# A minibinder against 3-hydroxyisobutyrate dehydrogenase, substitution by substitution

We start with a 73-residue minibinder that lays its second and third helices against a mostly helical surface of its target, 3-hydroxyisobutyrate dehydrogenase from Burkholderiales. Every structure and binding outcome here is a computer prediction, with no assay behind it.

Here is the starting binder: RKLTREEMKELRKEFLELLRDRDDDDDDDDEEMRVINVLSKIYKKLRKKGFSFEDALEYVDELEDWYENGNDN

And here is the target: MTQPIGFAGLGAMGWPMAACLVKATHDVVVHDARFDRAAKFAREFDCRVASSGRELAVAPIIITMLPNSDAVEAVLFGEDGAAYTMTPGGIVIDMSSGVPSRTMHIAERLAALGIALVDAPVSGGVRRAERADLTIMTGGREEVISRVAPVLRALGREPVHVGSIGAGHAMKALNNLSLAGGFLIALEAVLIGKKFGLDPDRMIDVLNASSGMNYNTQTKFKPFLLSGTYAAGFSLDLLVKDVGIAADLASELAADVPFTRECLARWKAALIALGPGRDHTEIARVAAELASVAFP

Predicted starting complex, target first:
């Protein structure tokens, strides 16, 4: 008899992830701050719904997939928080993007209640979540990760254990820093080339056949920048937040990383200029204006 | 055109007022994102008044620096 799995957070990523758990025949109890959304999921997938963290805590394993560390703390430690009712020996798997220092503090609070934490953020977006094909990076004790590995395999590829508690969240932020920096430098290369008289479409072909290629040049530049659609599906707000987490981590560690600071400054300027709620690829409009280049 | 010292003081007052004046749709608990949203509103206002992209961002940067350094005039 399988033990129930609690799932808190049914947003754009959480909904397909919870669906994958149900389809993998796990006994799932769902929760969302908007009860109507959780009730809709439970009706659609024929699973249980929890109206509070207390009700969610019937599950010895609880997954959180929430917008930030504040939301995770609210579900666990807020009014009727799940952590106060969970049976000692339970496990929280925080699959949200989070701040590593906040993750470590959450883990300390849970440990005081006899509850283990694994930070297990994901990469791959909504489409890979729907296909149970997420990249999962884990932080925490190896024996705890081993106990939840079957649950994680229902959501994605074999989890990659990257270190102690908070290491998963740190690795996620650092991955997105690399993505954000790679976007900017490749974009500037294309803008320079266009100003010189090169065709951006051909430039991107050359980059993708050469050592200057990266994930952004391969997957975003033609379909979303050159097309002018700017609809890659990853929000500017979230990317700036992740780069900010990475920059804060560097500051906390006294690491002198001037390119990271410039990367954050440029992405933040784009967020200010465009306003919240835009796709991250729209930075190309801001960069082109700054460079005085008509683009696409 | 450039903001005068008095215009910059008015912008600082407006920034603080907008930061205190949360509307019902502002449900982001992230304080940094709240500050950015207010800075975005001020940026857009400056652009409507005819300030260049570069100048509007520079004033918003100055405003943010002033706020983070203790609101000292």
């Amino acid at each position: 008899m399988t033990q129930p799995i609690g799932f808190a957070g049914l947003g754009a990523m959480g909904w397909p992830m919870a669906a994958c758990l149900v389809k993998a025949t796990h006994d799932v109890v769902v929760h969302d701050a908007r009860f109507d959304r959780a009730a809709k999921f439970a009706r659609e997938f024929d699973c249980r719904v929890a109206s509070s963290g207390r009700e969610l805590a019937v599950a010895p394993i609880i997954i959180t997939m929430l917008p930030n560390s504040d939301a995770v703390e609210a579900v666990l430690f807020g009014e009727d928080g799940a952590a106060y009712t969970m049976t000692p020996g339970g496990i929280v798997i925080d699959m949200s993007s989070g701040v590593p220092s906040r993750t470590m503090h959450i883990a300390e609070r849970l440990a005081a209640l006899g509850i283990a934490l694994v930070d297990a953020p994901v990469s791959g977006g909504v489409r890979r979540a729907e296909r149970a094909d997420l990249t999962i990076m884990t932080g925490g004790r190896e024996e705890v990760i081993s106990r939840v590995a079957p649950v994680l395999r229902a959501l994605g590829r074999e989890p990659v254990h990257v270190g102690s508690i908070g290491a998963g969240h740190a690795m996620k932020a650092l991955n997105n820093l690399s993505l954000a920096g790679g976007f900017l430098i490749a974009l500037e290369a294309v803008l320079i080339g266009k100003k010189f008289g090169l065709d951006p479409d051909r430039m991107i072909d050359v980059l993708n056949a050469s050592s200057g290629m990266n994930y952004n040049t391969q997957t975003k530049f033609k379909p979303f920048l050159l097309s002018g659609t700017y609809a890659a599906g990853f929000s500017l707000d979230l990317l700036v937040k992740d780069v900010g987490i990475a920059a804060d981590l560097a500051s906390e560690l006294a690491a002198d990383v001037p390119f990271t600071r410039e990367c954050l400054a440029r992405w933040k300027a784009a967020l200010i200029a465009l306003g919240p709620g835009r796709d991250h690829t729209e930075i190309a409009r801001v960069a082109a204006e700054l460079a005085s280049v008509a683009f696409p | 055109r450039k903001l005068t010292r008095e215009e910059m003081k008015e912008l600082r007052k407006e920034f603080l007022e907008l930061l205190r004046d949360r509307d019902d749709d502002d449900d982001d608990d992230d304080e940094e994102m709240r500050v950015i949203n207010v800075l975005s509103k001020i940026y857009k206002k400056l652009r409507k008044k005819g300030f260049s992209f570069e100048d509007a961002l520079e004033y918003v940067d100055e405003l943010e620096d002033w706020y983070e350094n203790g609101n000292d005039n």

The binder's L39, S40, Y43 and V60 gather around target I272, with S40 hydrogen-bonding to its backbone. Nearby, binder I36 rests against target K268 and L271, and binder F53 against target V286, E289 and L290. Salt bridges join binder R47 to target E289 and binder E64 to target K268. Each mutant is made from the best binder so far, which we call the current lead.

## F53L

Predicted binding strength for the F53L mutant seems higher than for the starting design. On helix 3, leucine meets the same target residues as phenylalanine: V286, E289 and L290. The contacts alone don't explain the gain, though a smaller, branched side chain may fit this largely nonpolar patch more comfortably. This mutant becomes the current lead.

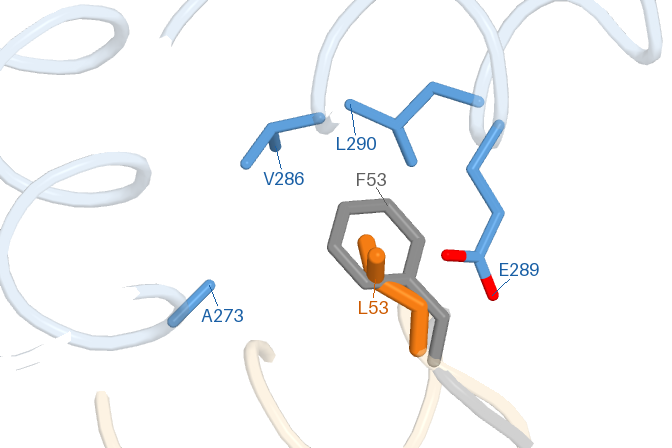
Binder F53L, with the old side chain in gray, the new in orange, and target A273, V286, E289 and L290 in blue. Dashes in these pictures mark polar contacts in a single prediction; only those that persist from model to model count as bonds in the text.

## D30E+I36R

Carrying D30E+I36R, the binder is expected to attach far less firmly. Loop position 30 loses its faint touch on target N68. On helix 2, R36 still meets target L271 and adds a salt bridge to D237, but binder M33 leaves L271 and binder E64 loses its bridge to target K268. A new charge pair, then, is no guarantee of a better interface. We keep neither substitution.

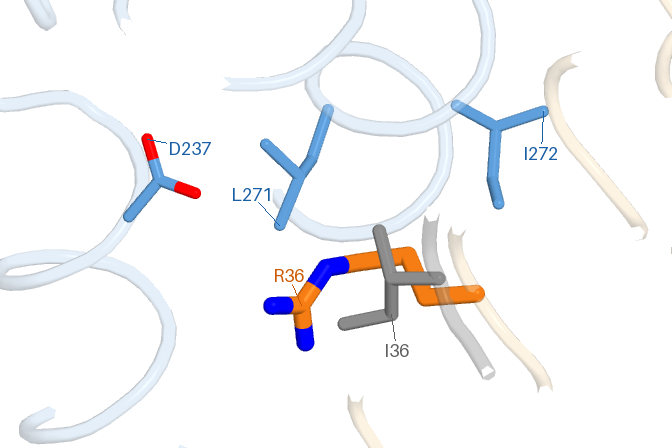
Binder I36R beside target D237, L271 and I272.

## N37S

N37S probably makes no real difference to predicted binding. Asparagine and serine both just graze target P276, so these short polar side chains appear to contribute little. The current lead stands.

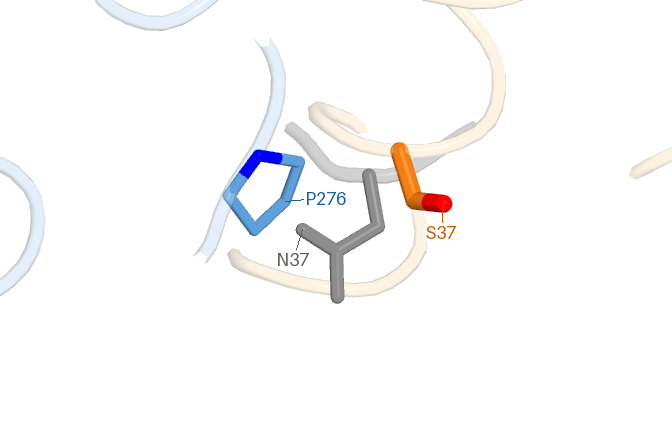
Binder N37S beside target P276.

## N37Y+Y43F

For N37Y+Y43F, computed binding strength seems higher than for the current lead. Where asparagine only brushed target P276, Y37 lies against D237, L271 and P276 and hydrogen-bonds to D237. Tyrosine suits such a mixed surface, with a ring for the nonpolar side chains and a hydroxyl for the carboxylate. Position 43 keeps its contacts with target I272 and A273. That points toward Y37, although this pair cannot separate the two effects. Both substitutions join F53L in the current lead.

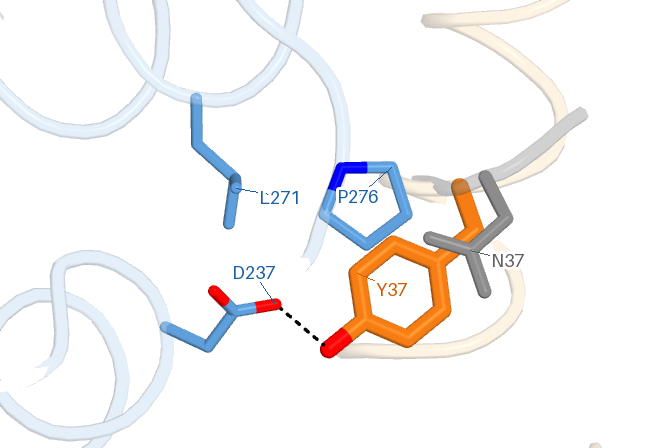
Binder N37Y with target D237, L271 and P276.

## Y37F+L39K

With Y37F+L39K, the binder is predicted to hold the target less firmly. Without the hydroxyl, residue 37 loses target D237 and L271, keeping only P276. K39 still touches target I272, but puts a charge beside a hydrophobic residue, and binder V60 loses its own contact there. Either substitution could be responsible, and neither goes forward.

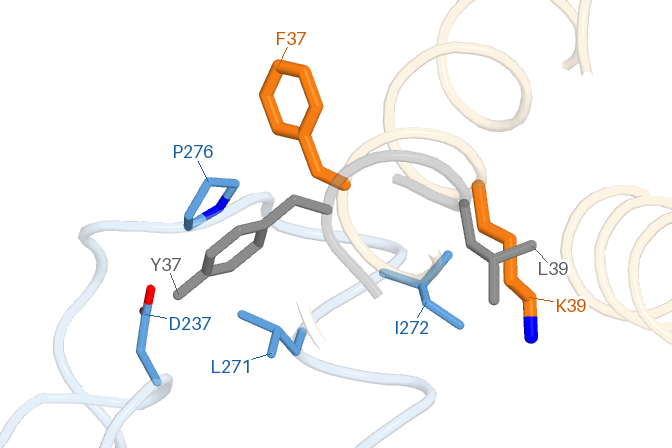
Binder Y37F+L39K with target D237, L271, I272 and P276.

## F43L+E64D

F43L+E64D probably leaves modelled binding about where it was. Leucine covers target I272 and A273 as phenylalanine does, and the shorter acid at 64 still pairs with target K268. Each replacement seems able to do the old job, and the current lead is unchanged.

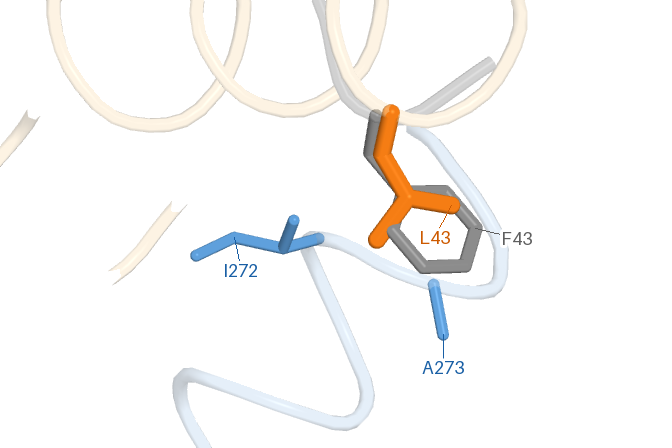
Binder F43L beside target I272 and A273.

## I36N+S40M

Predicted binding for I36N+S40M looks far weaker than for the current lead. The binder cannot be placed reliably on the target, so we have only the old contacts to reason from. I36 gave target K268 and L271 a nonpolar partner, which asparagine would imitate poorly. The small S40 sat against target I272 and bonded to its backbone, whereas methionine has no hydroxyl and needs more room. Either could be costly, and both are dropped.

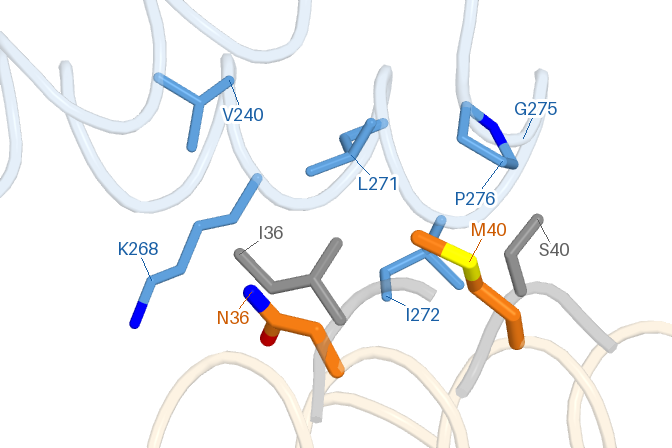
Binder I36N+S40M with target V240, K268, L271, I272, G275 and P276.

## F43Y

Carrying F43Y, the binder is expected to attach about as firmly as before. The restored tyrosine meets target I272 and A273 just as phenylalanine does. Since undoing Y43F costs nothing apparent, we can infer that N37Y supplied the earlier gain. The current lead keeps F43.

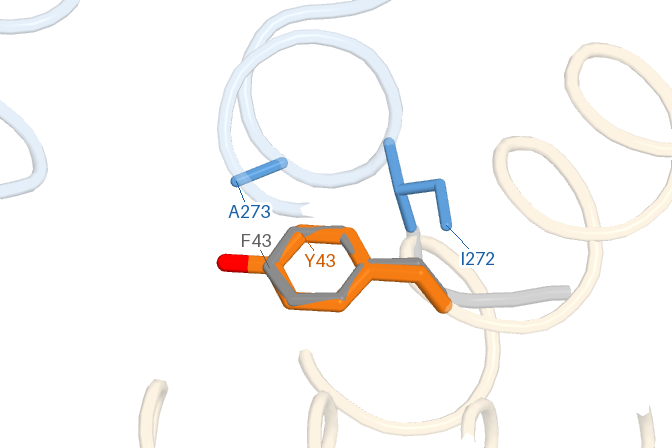
Binder F43Y beside target I272 and A273.

## L39D+L53Y

L39D+L53Y is predicted to impair binding severely. D39 remains against target I272, where a carboxylate would shed water without finding a charged partner. Y53 gives up target E289, keeps L290 and reaches A273 and V286. Farther away, binder D28 loses target N68 and binder M33 loses target K241, suggesting a shift in how the binder sits. The charge, the bulkier ring or both may be at fault, and we retain the current lead.

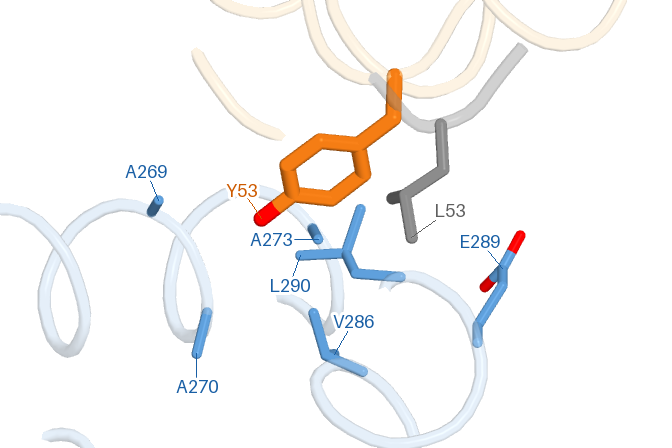
Binder L53Y among target A269, A270, A273, V286, E289 and L290.

## E32A

Computed binding strength for E32A seems level with the current lead. Binder E32 lies near target D248, acid beside acid, while alanine makes no lasting contact. Removing a repulsion sounds helpful, but perhaps water already screens this one. E32 stays.

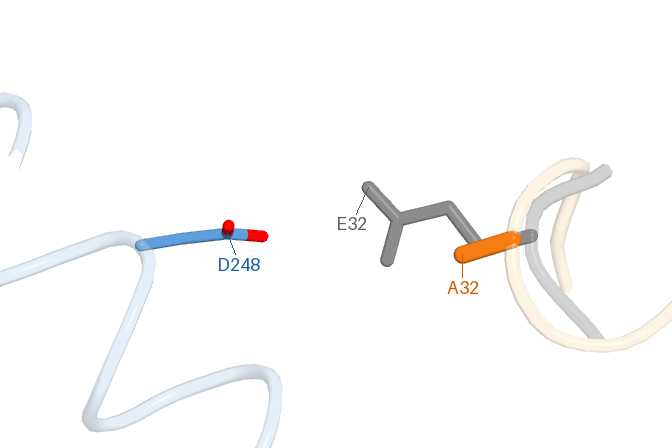
Binder E32A with target D248.

## D28E

With D28E, the binder is predicted to attach with much the same firmness. This loop residue trades a backbone hydrogen bond with target N68 for a salt bridge to target K241. The two may be of similar worth, or neither may matter much. The substitution is not kept.

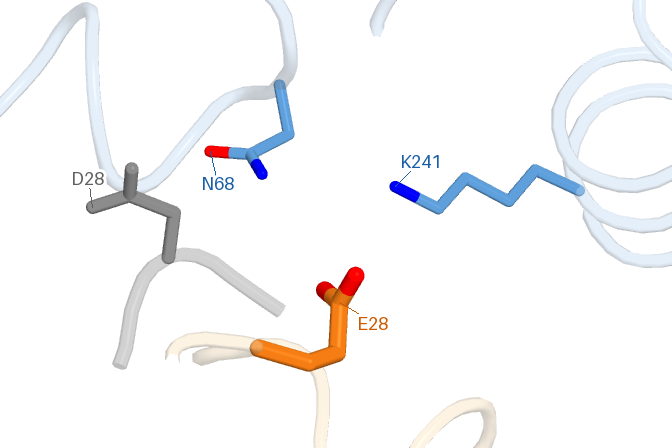
Binder D28E with target N68 and K241.

## D28S+L53G

D28S+L53G probably weakens modelled binding. S28 loses the bond to target N68. Where leucine leaned on target E289 and L290, G53 scarcely reaches L290. Glycine removes nonpolar surface and tends to destabilize helices, which makes it a plausible cause, but the loop change may contribute too. The current lead stands.

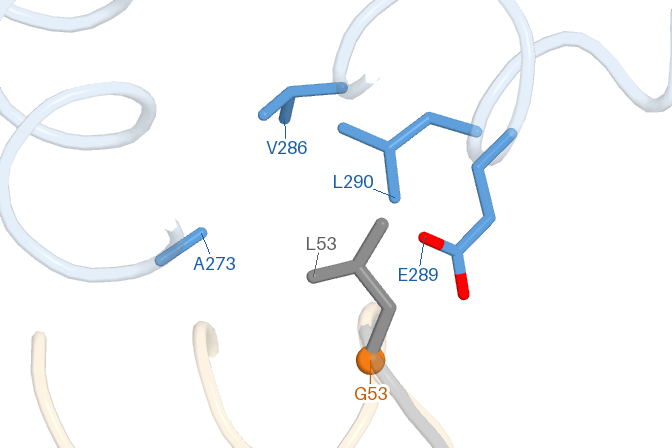
Binder L53G with target A273, V286, E289 and L290.

## E64N

For E64N, predicted binding strength seems on a par with the current lead. The salt bridge to target K268 disappears, and asparagine finds no steady partner. That bridge therefore looks dispensable, and its loss is unlikely by itself to explain the earlier setbacks. We carry on with E64.

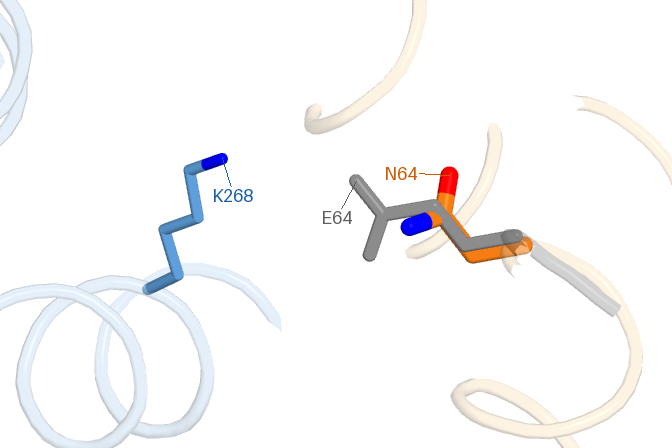
Binder E64N with target K268.

## D30E

Carrying D30E alone, the binder is expected to hold on about equally well. The longer acid rests against target N68, where aspartate only skimmed target K241. This suggests that I36R caused the large drop for D30E+I36R, although that pair was made in an earlier lead. D30 remains.

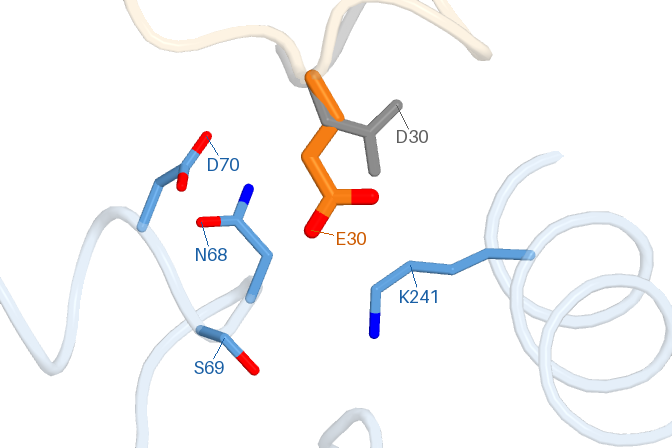
Binder D30E with target N68, S69, D70 and K241.

## F43W

F43W probably impairs binding, going by the prediction. Tryptophan touches the same target residues as phenylalanine, I272 and A273, so the contacts offer no explanation. With leucine, phenylalanine and tyrosine all tolerated, the double ring may simply be too bulky. We keep F43.

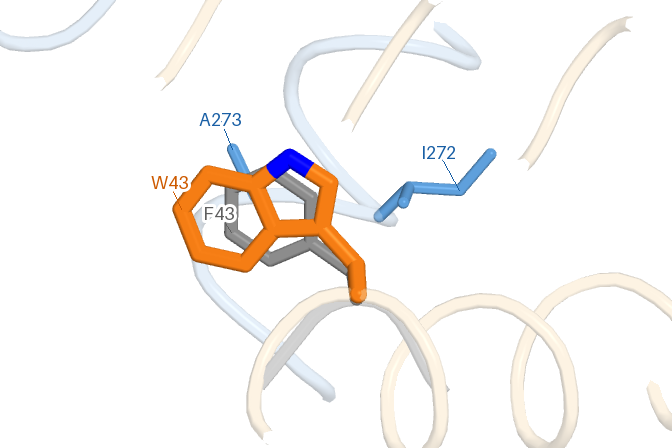
Binder F43W beside target I272 and A273.

## I36L+L53F

Modelled binding strength for I36L+L53F seems lower than for the current lead. Both side chains touch more of the target, L36 adding I272 and F53 adding A273 and V286, yet binder R47 loses its salt bridge to target E289. The result fits the earlier preference for leucine at 53, though I36L may share the blame. Neither is adopted.

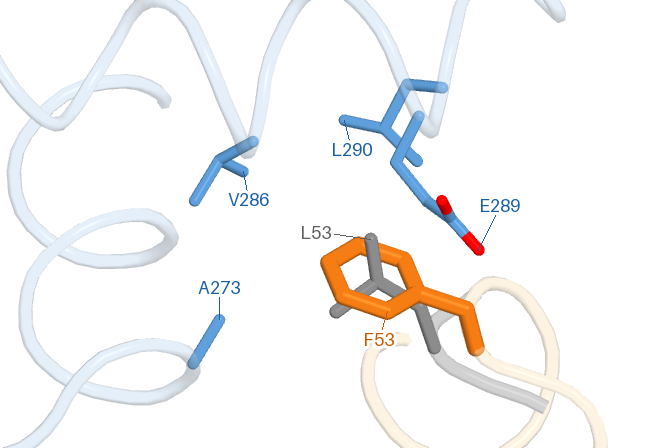
Binder L53F with target A273, V286, E289 and L290.

## N37Y+Y43F+F53L

The best design overall carries N37Y+Y43F+F53L. It is predicted to bind far better than the starting design, and its interface is modelled with confidence.

Here is its sequence: RKLTREEMKELRKEFLELLRDRDDDDDDDDEEMRVIYVLSKIFKKLRKKGFSLEDALEYVDELEDWYENGNDN

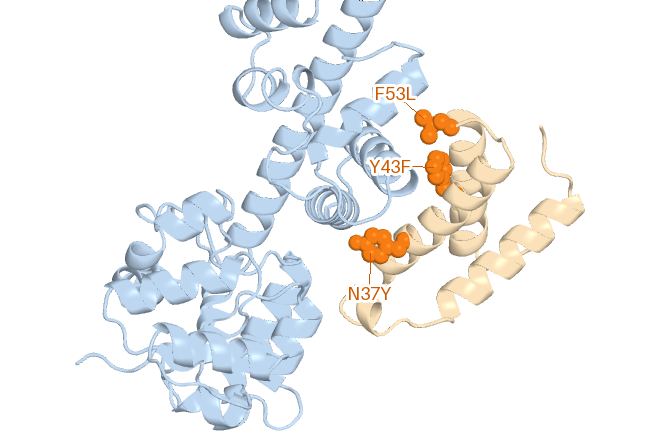
The whole final complex, with the target in pale blue, the binder in pale orange and the N37Y+Y43F+F53L side chains as orange spheres.

So what does this target want? The predictions favor a nonpolar cluster around target L271, I272 and A273, supplied by binder I36, L39, F43 and V60, with a small S40 bonding to the backbone of I272. They favor tyrosine at binder position 37, where it can cover target L271 and P276 and hydrogen-bond to D237. At binder position 53 they favor leucine, set against target E289 and L290 beside the salt bridge from binder R47.

Position 43 accepts phenylalanine, tyrosine or leucine, but tryptophan is disfavored. The predictions also argue against charged or polar residues at 36 and 39, bulk at 40, and a ring or glycine at 53, though most of that evidence comes from paired substitutions. Single changes to the binder's acids at 28, 30, 32 and 64 make little difference. What the predictions reward is a well-sized nonpolar face on the two helices, with a tyrosine reaching out to target D237.